# Reshaping a nanobody against a VRR-NUC domain protein

Our target was a VRR-NUC domain-containing protein from Veillonella, and the sequence may represent just one of its domains. The site was a hydrophobic patch of strand, loop and helix, bordered by charged residues.

The target sequence: MIEKDIERWLGIQLKKLGCIYMKFVSPGNDGVPDRIVVLPGGSVIFVELKDKKGVLMANQRIQVARLRKQGALVFVITGMVEAKLFVDDMERVIHELSSTRIPGNSHTTNH

The starting binder, a 122-residue nanobody: QVQLAESGGGLVQAGGSLRLSCAASGRTSLLLAMGWFRQAPGKERDFVAGILTPGTTTYYADSVKGRFTITRDNYKNTLYLQMDSLKPEDTAVYYCKGQVANSRGSGTADVWGQGTLVTVSS

Computed backbone of the complex, before any changes:
Amino acid sequence: MIEKDIERWLGIQLKKLGCIYMKFVSPGNDGVPDRIVVLPGGSVIFVELKDKKGVLMANQRIQVARLRKQGALVFVITGMVEAKLFVDDMERVIHELSSTRIPGNSHTTNH
Amino acid sequence: QVQLAESGGGLVQAGGSLRLSCAASGRTSLLLAMGWFRQAPGKERDFVAGILTPGTTTYYADSVKGRFTITRDNYKNTLYLQMDSLKPEDTAVYYCKGQVANSRGSGTADVWGQGTLVTVSS
């Protein structure tokens, strides 16, 4: 399974969970993660996808380390098995967050 | 709100092992992710390892991969860092970090513990 197939599948699953899933591009900063994910509630995650044979290049390792040093959540997902595990974790955490959120955001459009 | 408290730091010989704990309390169901950072004397704080709650997805700095293992006990709301094959370069204050989801849509808020000192003697 090639990286493009994994990327498409991952995007579909994350959108079903209520996430925004977008390509991330930063001109002049080669190696930044490919995708940005915005969760319900506004949390932000960076994702780098590799197929089963793919490894991080040197510039990608540098950018991942820079982001993690700043405290950003950056996940490197290699192959479909890891992608499925990641979606399972995301589903569980998003479900838990929605069940404990302060109700004022979802049902009080009138004040 | 979430409070974090680290424990388990101490003095250990090179090649030894140590396990750090980080107990989370308060509204822990708002935790999206947890992790460990460390700050050596005279250096900037740097990333060590992280985990998504509920605890299957982990990630590590290159310098600790294969030697350190991050885990989380969801029942106790406790994050662990098992540190094996310790080197003098691992000497630092280790901080537990939680990423708390902001229900009002302004992103995540960071929560930090007070830190625990790990000293690795040669």

Numbering runs sequentially along each chain rather than following an antibody scheme. All structures here came from modelling, and all effects on binding were predicted from those models, not measured.

At the outset, the binder's CDR2 lay over the target's F75, F86 and D89, its CDR1 and CDR3 met around L73, and its framework reached R68 and K69. A script chose the swaps, applying each set to the best design so far, which we'll call the parent.

## Design 1: T56N, Y59N, Q99R

We began with three contact residues. In CDR2, T56 hydrogen-bonded to the target's D89 and Y59 packed against its R68 and F75, while Q99 in CDR3 rested on the target's L73.

This design was a far poorer predicted binder, with no reliable pose. Arginine may have been ill suited to the greasy surface at L73, but the swaps could not be judged separately.

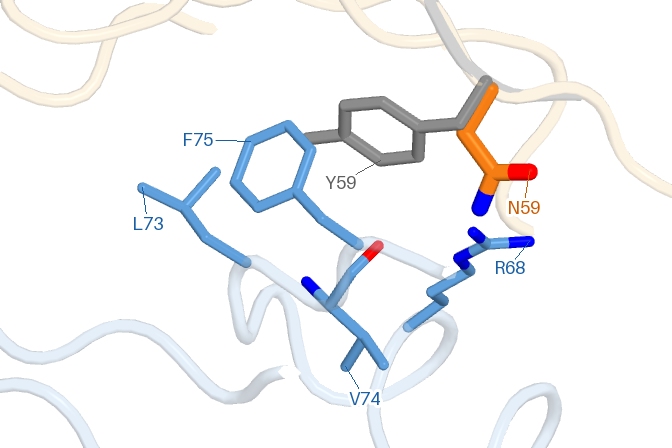
Y59N, overlaid on the parent's pose near the target's R68 and F75, with the old side chain gray, the new one orange and target residues blue. Each close-up shows one of several predicted models, with close polar atoms joined by dashes; the text follows the consensus of the predictions, so the two can differ.

## Design 2: L52D, Q99L, N102Y

L52 in CDR2 sat against the target's F75 and F86. In CDR3, Q99 touched the target's L73, and N102 only grazed its G41.

The result was a large predicted loss, and the binder could not be placed with confidence. Burying an aspartate against phenylalanines strips it of water without offering a polar partner, so L52D was a plausible cause.

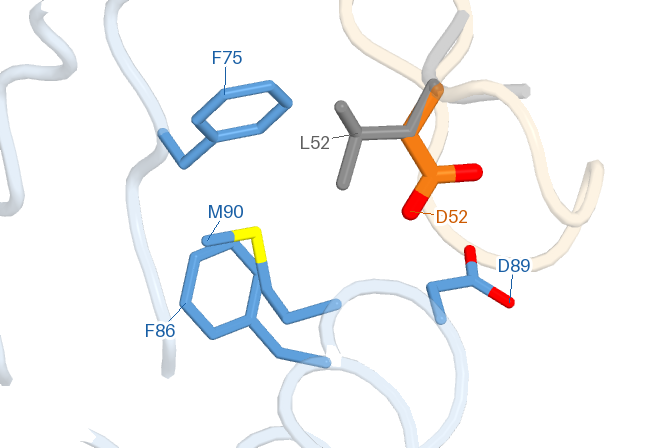
L52D, superimposed on the parent's pose beside the target's F75, F86 and M90.

## Design 3: S29G, L52W, S106Q

S29 in CDR1 lay against the target's E96 and T100, hydrogen-bonding to the latter. L52 occupied the target's F75 and F86 patch, and S106 in CDR3 had no lasting contact.

Predicted affinity was much lower. W52 reached the target's I45, F75 and M90, G29 merely brushed E96, and Q106 made a backbone hydrogen bond with G41. Despite some gains elsewhere, the binder lost L32's packing on the target's L39, A33's on L73, and T56's backbone bond to D89. Perhaps the bulky tryptophan had pried its neighbors away.

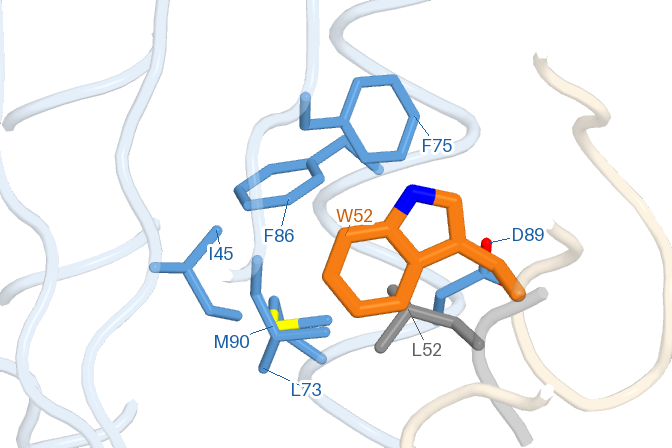
L52W among the target's I45, F75, F86 and M90.

## Design 4: L31E, L52I, G105L

Here the swaps fell on L31 in CDR1, which skimmed the target's V93 and L97, on L52 at the phenylalanine patch, and on G105 in CDR3, which had no steady partner.

The design was predicted to bind far more weakly, and no convincing complex emerged. Isoleucine is as hydrophobic as leucine but branches nearer the backbone, which may have spoiled the fit. The new charge at 31, beside nonpolar target residues, was another candidate.

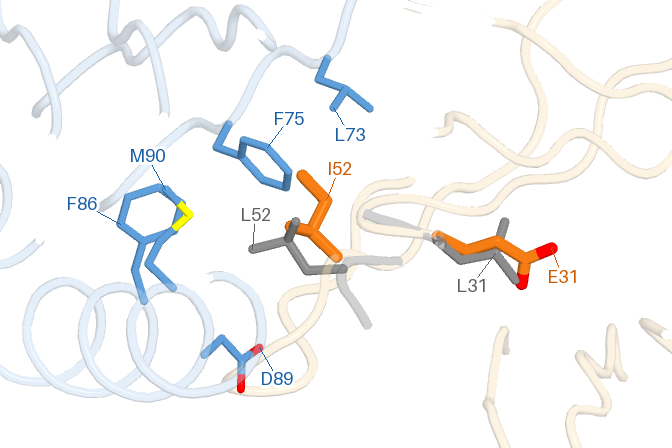
L52I and L31E, laid onto the parent's pose, with the target's L73, F75 and F86.

## Design 5: S29M, A33V, Y59E

In CDR1, S29 bonded to the target's T100 and A33 packed on its L73. Y59 leaned on the target's R68 and F75.

A large predicted loss followed, with the pose left uncertain. Glutamate might have seemed a natural partner for R68, but any benefit could have been outweighed by crowding from the larger CDR1 side chains.

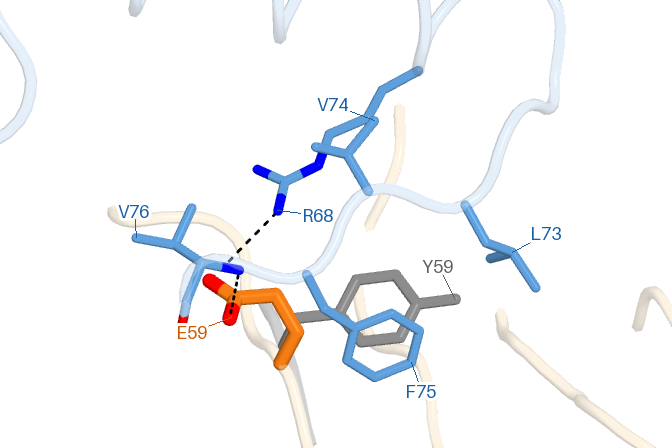
Y59E near the target's R68, F75 and V76.

## Design 6: S29G, N102D, R104Q

S29 again gave up the side chain that bonded to the target's T100. In CDR3, N102 had only a glancing contact with the target's G41, and R104 had nothing steady.

This was a better predicted binder, and it became the parent. G29 touched the target only lightly, but neighboring L30 now packed on the target's T100. The backbone of D102 bonded to the target's R101, L52 added packing on D89, and G107 paired its backbone with G41. Q104 stayed free.

The loops may have settled more comfortably, though no single swap could take the credit. Because S29G appeared here too, suspicion for design 3 shifted toward its other swaps.

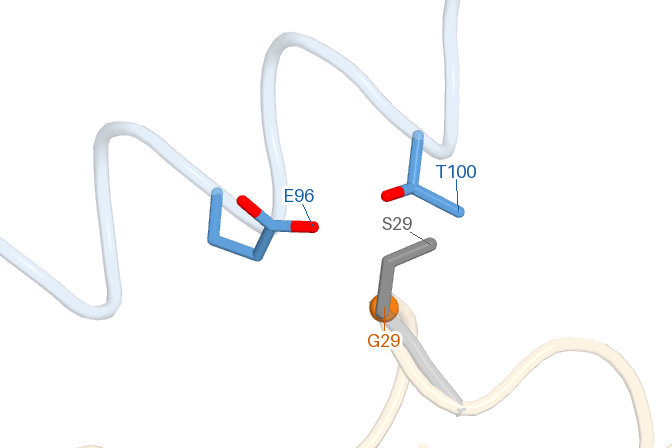
S29G next to the target's E96 and T100.

## Design 7: R27L, T53I, Y59V

In the new parent, R27 of CDR1 hydrogen-bonded to the backbone of the target's T100. T53 in CDR2 grazed the target's V93, and Y59 still covered R68 and F75.

Predicted affinity was far lower, and the modelling gave no trustworthy arrangement. All three swaps removed hydrogen-bonding groups, and leucine could not have replaced R27's side-chain bond.

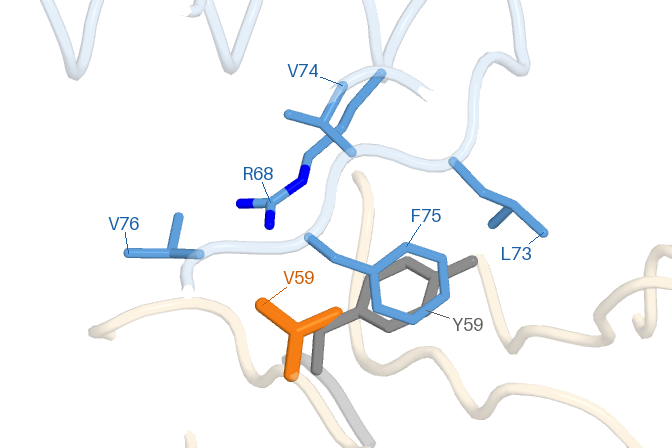
Y59V facing the target's R68, V74 and F75.

## Design 8: T53F, Y59V, K97N

This design again changed T53, at the edge of the target's V93, and Y59, over its R68 and F75. It also shortened K97 in CDR3, which donated a hydrogen bond to the backbone of the target's G71.

It was a much poorer predicted binder, without a dependable pose. Asparagine may have been too short to reach G71. Y59V had now appeared twice, but always alongside a larger residue at 53, so the two effects stayed tangled.

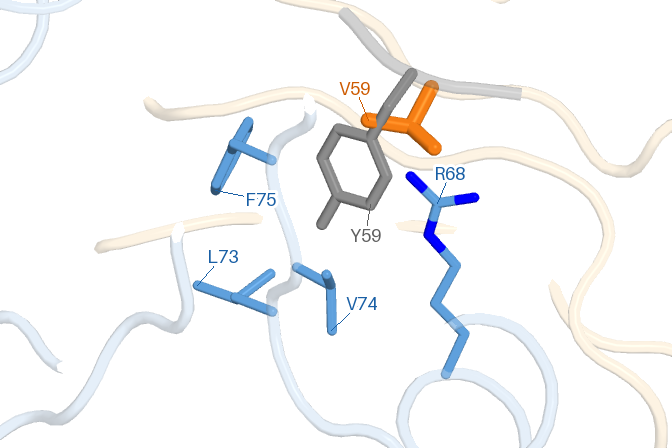
Y59V with the target's R68, L73 and F75.

## Design 9: Y59D, S103M, S106G

Y59's ring, packed on the target's R68 and F75, gave way to aspartate. In CDR3, S103 brushed the target's R101, and S106 now shared a backbone hydrogen bond with its G41.

Predicted affinity was essentially unchanged, so we kept the parent. D59 formed a salt bridge with the target's R68, retained packing on F75 and bonded to the backbone of V76. M103 packed on the target's R101 and G107 bonded to S43, while G106 barely reached G41.

Meanwhile, the binder's E44 and D46 lost packing on the target's K69, and L52 lost M90. Gains and losses apparently cancelled, but the ring at 59 had proved dispensable in this setting.

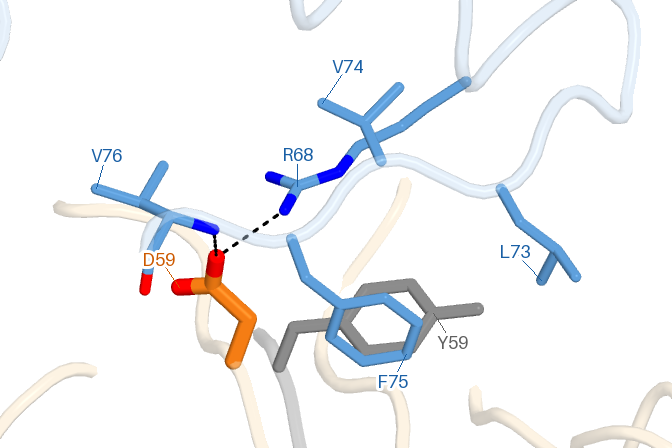
Y59D alongside the target's R68, F75 and V76.

## Design 10: K97I, Q99M, A101W

All three swaps lay in CDR3. K97 bonded to the target's G71, Q99 packed on its L73, and A101 on its L97.

The design was predicted to bind much more weakly and found no well-defined position. Extra hydrophobic bulk was evidently not enough: isoleucine could not make lysine's bond, and tryptophan may have overfilled alanine's place.

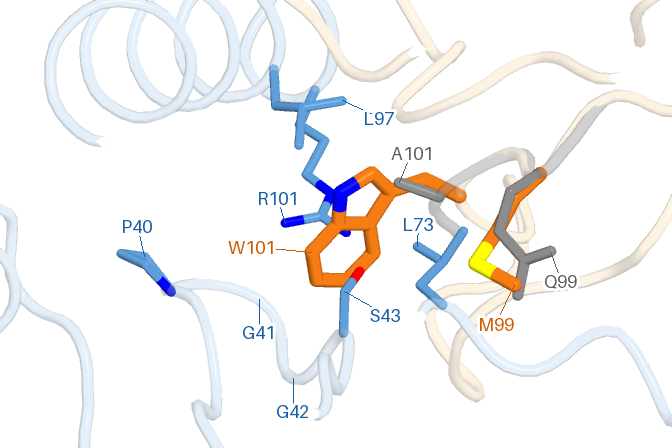
A101W and Q99M, overlaid on the parent's pose near the target's S43, L73 and L97.

## Design 11: G29S, T56G, S106G

G29, lightly touching the target's E96, L97 and T100, returned to serine. T56 had bonded to the target's D89 through both side chain and backbone, and S106 to its G41 through backbone.

We saw a large predicted loss, with no credible pose. Serine at 29 had supported the starting complex and S106G had been tolerated in design 9, so T56G was the likeliest cause. It removed a hydroxyl partner for D89 and probably loosened the loop.

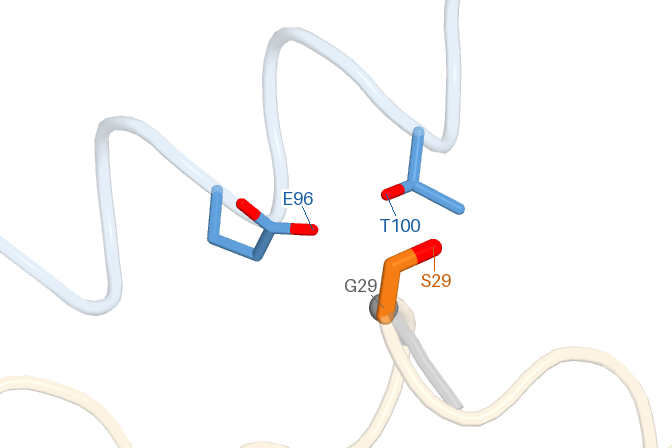
G29S, placed on the parent's pose beside the target's E96 and T100.

## Design 12: G29D, D102S, G105M

G29 skimmed the target's helix around E96 and T100. The backbone of D102 bonded to the target's R101, and G105 grazed its G41 and R101.

There was no clear predicted gain or loss, and the parent stayed. D29 remained marginal, and M105 found no steady partner. The backbones of S102 and S103 bonded to the target's S43 and G41 respectively, replacing G107's bond, while R27 and L30 let go of the target's T100. These outer contacts seemed fairly interchangeable.

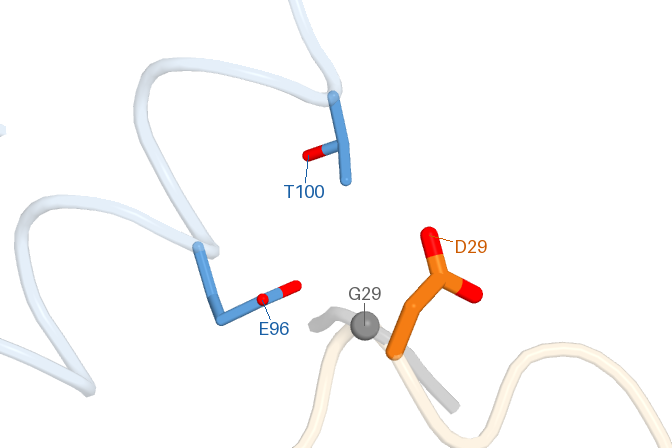
G29D close to the target's E96 and T100.

## Design 13: R27Y, G55K, G107Y

One swap fell in each CDR. R27 bonded to the backbone of the target's T100, G55 just touched its D89, and G107 paired backbones with its G41.

Predicted affinity was much lower, and the binding mode was unresolved. Glycine allows backbone shapes that other residues resist, so replacing two of them may have distorted the loops, whatever attraction lysine offered D89.

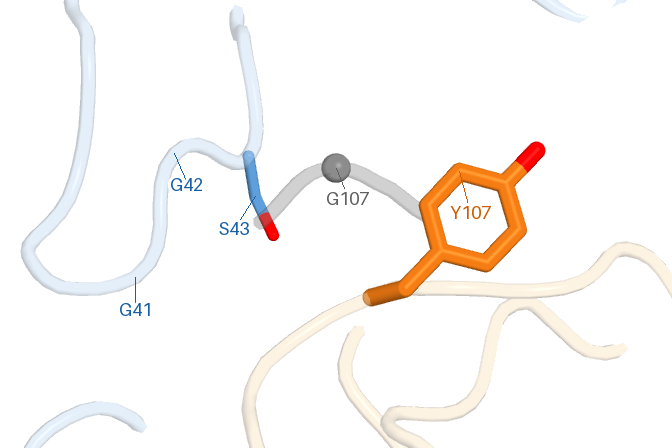
G107Y, superimposed on the parent's pose at the target's G41, G42 and S43.

## Design 14: R27N, L32H, S106A

L32 in CDR1 nestled among the target's L39, L73 and V93. R27 and S106 held backbone groups of the target's T100 and G41, respectively.

This made a far poorer predicted binder, one the modelling could not seat reliably. A polar histidine was plausibly a bad match for that aliphatic cluster, although shortening R27 may also have mattered.

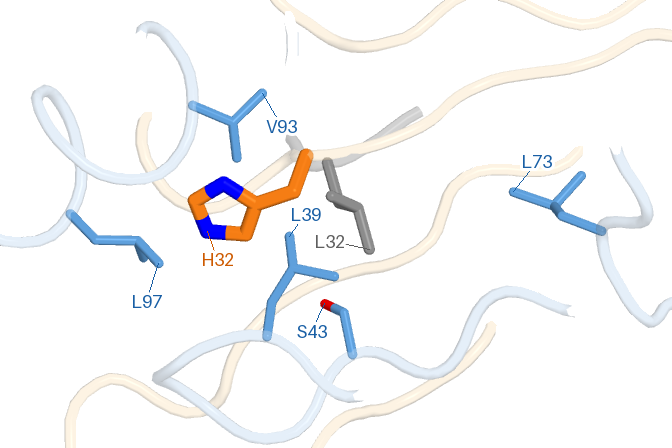
L32H amid the target's L39, L73 and V93.

## Design 15: L52F, K97R, Q99R

In this parent, L52 packed on the target's F75, F86, D89 and M90. K97 bonded to the target's G71, and Q99 lay on its L73.

The predicted loss was large, and no firm pose appeared. L52F preserved hydrophobicity and K97R preserved charge, which hinted that shape mattered too. Still, Q99R, shared with design 1, could have been responsible by itself.

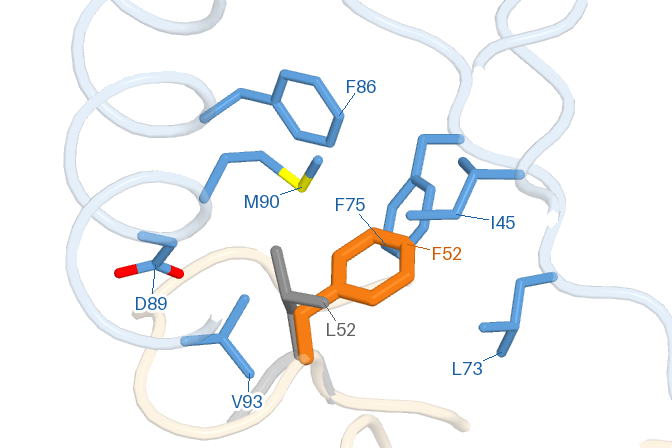
L52F, laid onto the parent's pose against the target's F75, F86 and M90.

## Design 16: G55L, K97D, S106D

G55 sat at the fringe of the target's D89, while K97 and S106 bonded to the backbone of its G71 and G41, respectively.

The design was predicted to bind far more weakly, again without a settled complex. Aspartate at 97 could not donate lysine's hydrogen bond, and leucine at 55 may have strained CDR2.

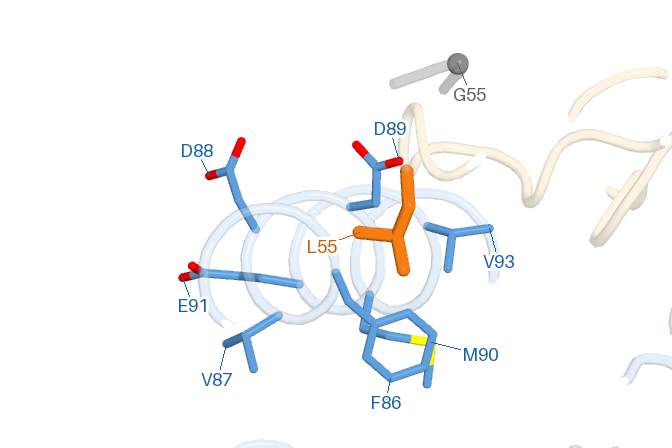
G55L, overlaid on the parent's pose near the target's F86, D89 and M90.

## Design 17: Y59T, D102H, G105R

We returned to Y59, resting on the target's R68 and F75. With it went D102, whose backbone bonded to the target's R101, and G105, which brushed G41 and R101.

This was a predicted gain, and the design became the parent. The pose shifted, and T59 hydrogen-bonded to the target's R68 and the backbone of V76 while still packing on F75. H102 barely met the target's S43 and R101, and R105 had no steady contact. The binder also gave up D46's packing on the target's K69, T108's on S43, and G107's bond to G41.

Threonine offers both a hydroxyl and a methyl group, which would suit this half-polar spot. That made Y59T an attractive explanation, though it was never tested alone.

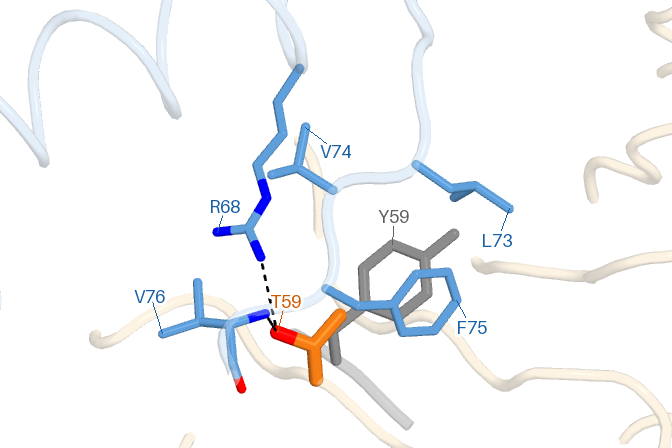
Y59T with the target's R68, F75 and V76.

## Design 18: L30N, T59I, S103T

L30 in CDR1 packed on the target's T100 and R101, and S103 grazed that same arginine. T59 bonded to the target's R68 and V76 and touched F75.

Predicted affinity stayed about level, and the parent was retained. I59 traded hydrogen bonds for packing on the target's R68, V74 and F75. N30 made only faint contact and T103 none that lasted, while L32 and D46 regained the target's L39 and K69, respectively.

Packing apparently could stand in for polar bonds at 59. That also made valine a less convincing culprit in designs 7 and 8.

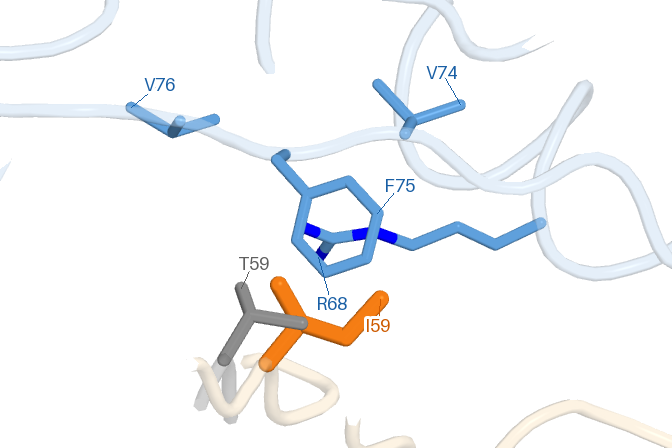
T59I beside the target's R68, V74 and F75.

## Design 19: G50S, G55I, S103T

Each of these residues touched the target only lightly: G50 and G55 of CDR2 at the target's F75 and D89, and S103 at its R101.

The design was a much poorer predicted binder. In a shifted pose, S50 still grazed the target's F75, I55 had no steady contact, T103 packed on R101, and Q99 bonded to the backbone of G71. However, T57 lost its packing on the target's D89, and T59 its bond to V76. Since S103T had been tolerated in design 18, the glycine swaps had probably disturbed CDR2.

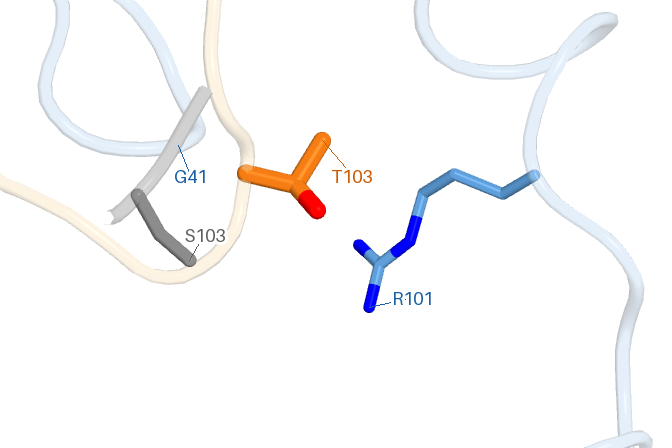
S103T near the target's G41 and R101, with the parent laid onto the new pose.

## The resulting complex

Design 17 was the best overall. It differed from the start by S29G, Y59T, N102H, R104Q and G105R, and it was predicted to bind far more tightly, with a confidently modelled interface.

Its sequence: QVQLAESGGGLVQAGGSLRLSCAASGRTGLLLAMGWFRQAPGKERDFVAGILTPGTTTTYADSVKGRFTITRDNYKNTLYLQMDSLKPEDTAVYYCKGQVAHSQRSGTADVWGQGTLVTVSS

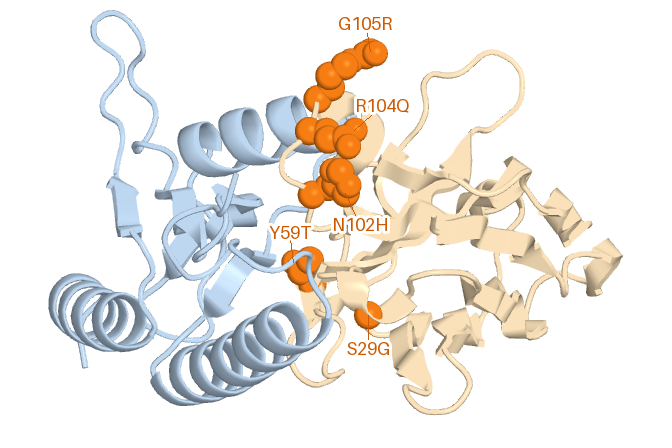
The whole final complex, with the target pale blue, the binder pale orange and side chains that differ from the start as orange spheres.

## What this target wants from a binder

The predictions favored an intact CDR2: leucine at 52 against the target's F75 and F86, proline at 54 against R92 and V93, and threonines at 56 and 57 bonding to D89. At binder position 59, threonine featured in the best design, but aspartate and isoleucine were also accommodated, so either polar bonds or packing could serve beside the target's R68 and F75.

Around that core, they favored keeping K97 and Q99, which finally bonded to the backbone of the target's G71 and V44, and a small A101 against its L97. In the framework, F37, F47 and W112 covered the target's G71, L73 and R68 region, and E44 paired with its K69. Binder positions 29 and 102 to 105 left the most room for variation.

What the predictions disfavored was charge or altered shape at 52, a side chain in place of G55, added bulk at 53, and replacement of R27, T56, K97 or Q99. Every such design was a large predicted loss, but because the swaps always came in groups, each of these warnings remains an inference.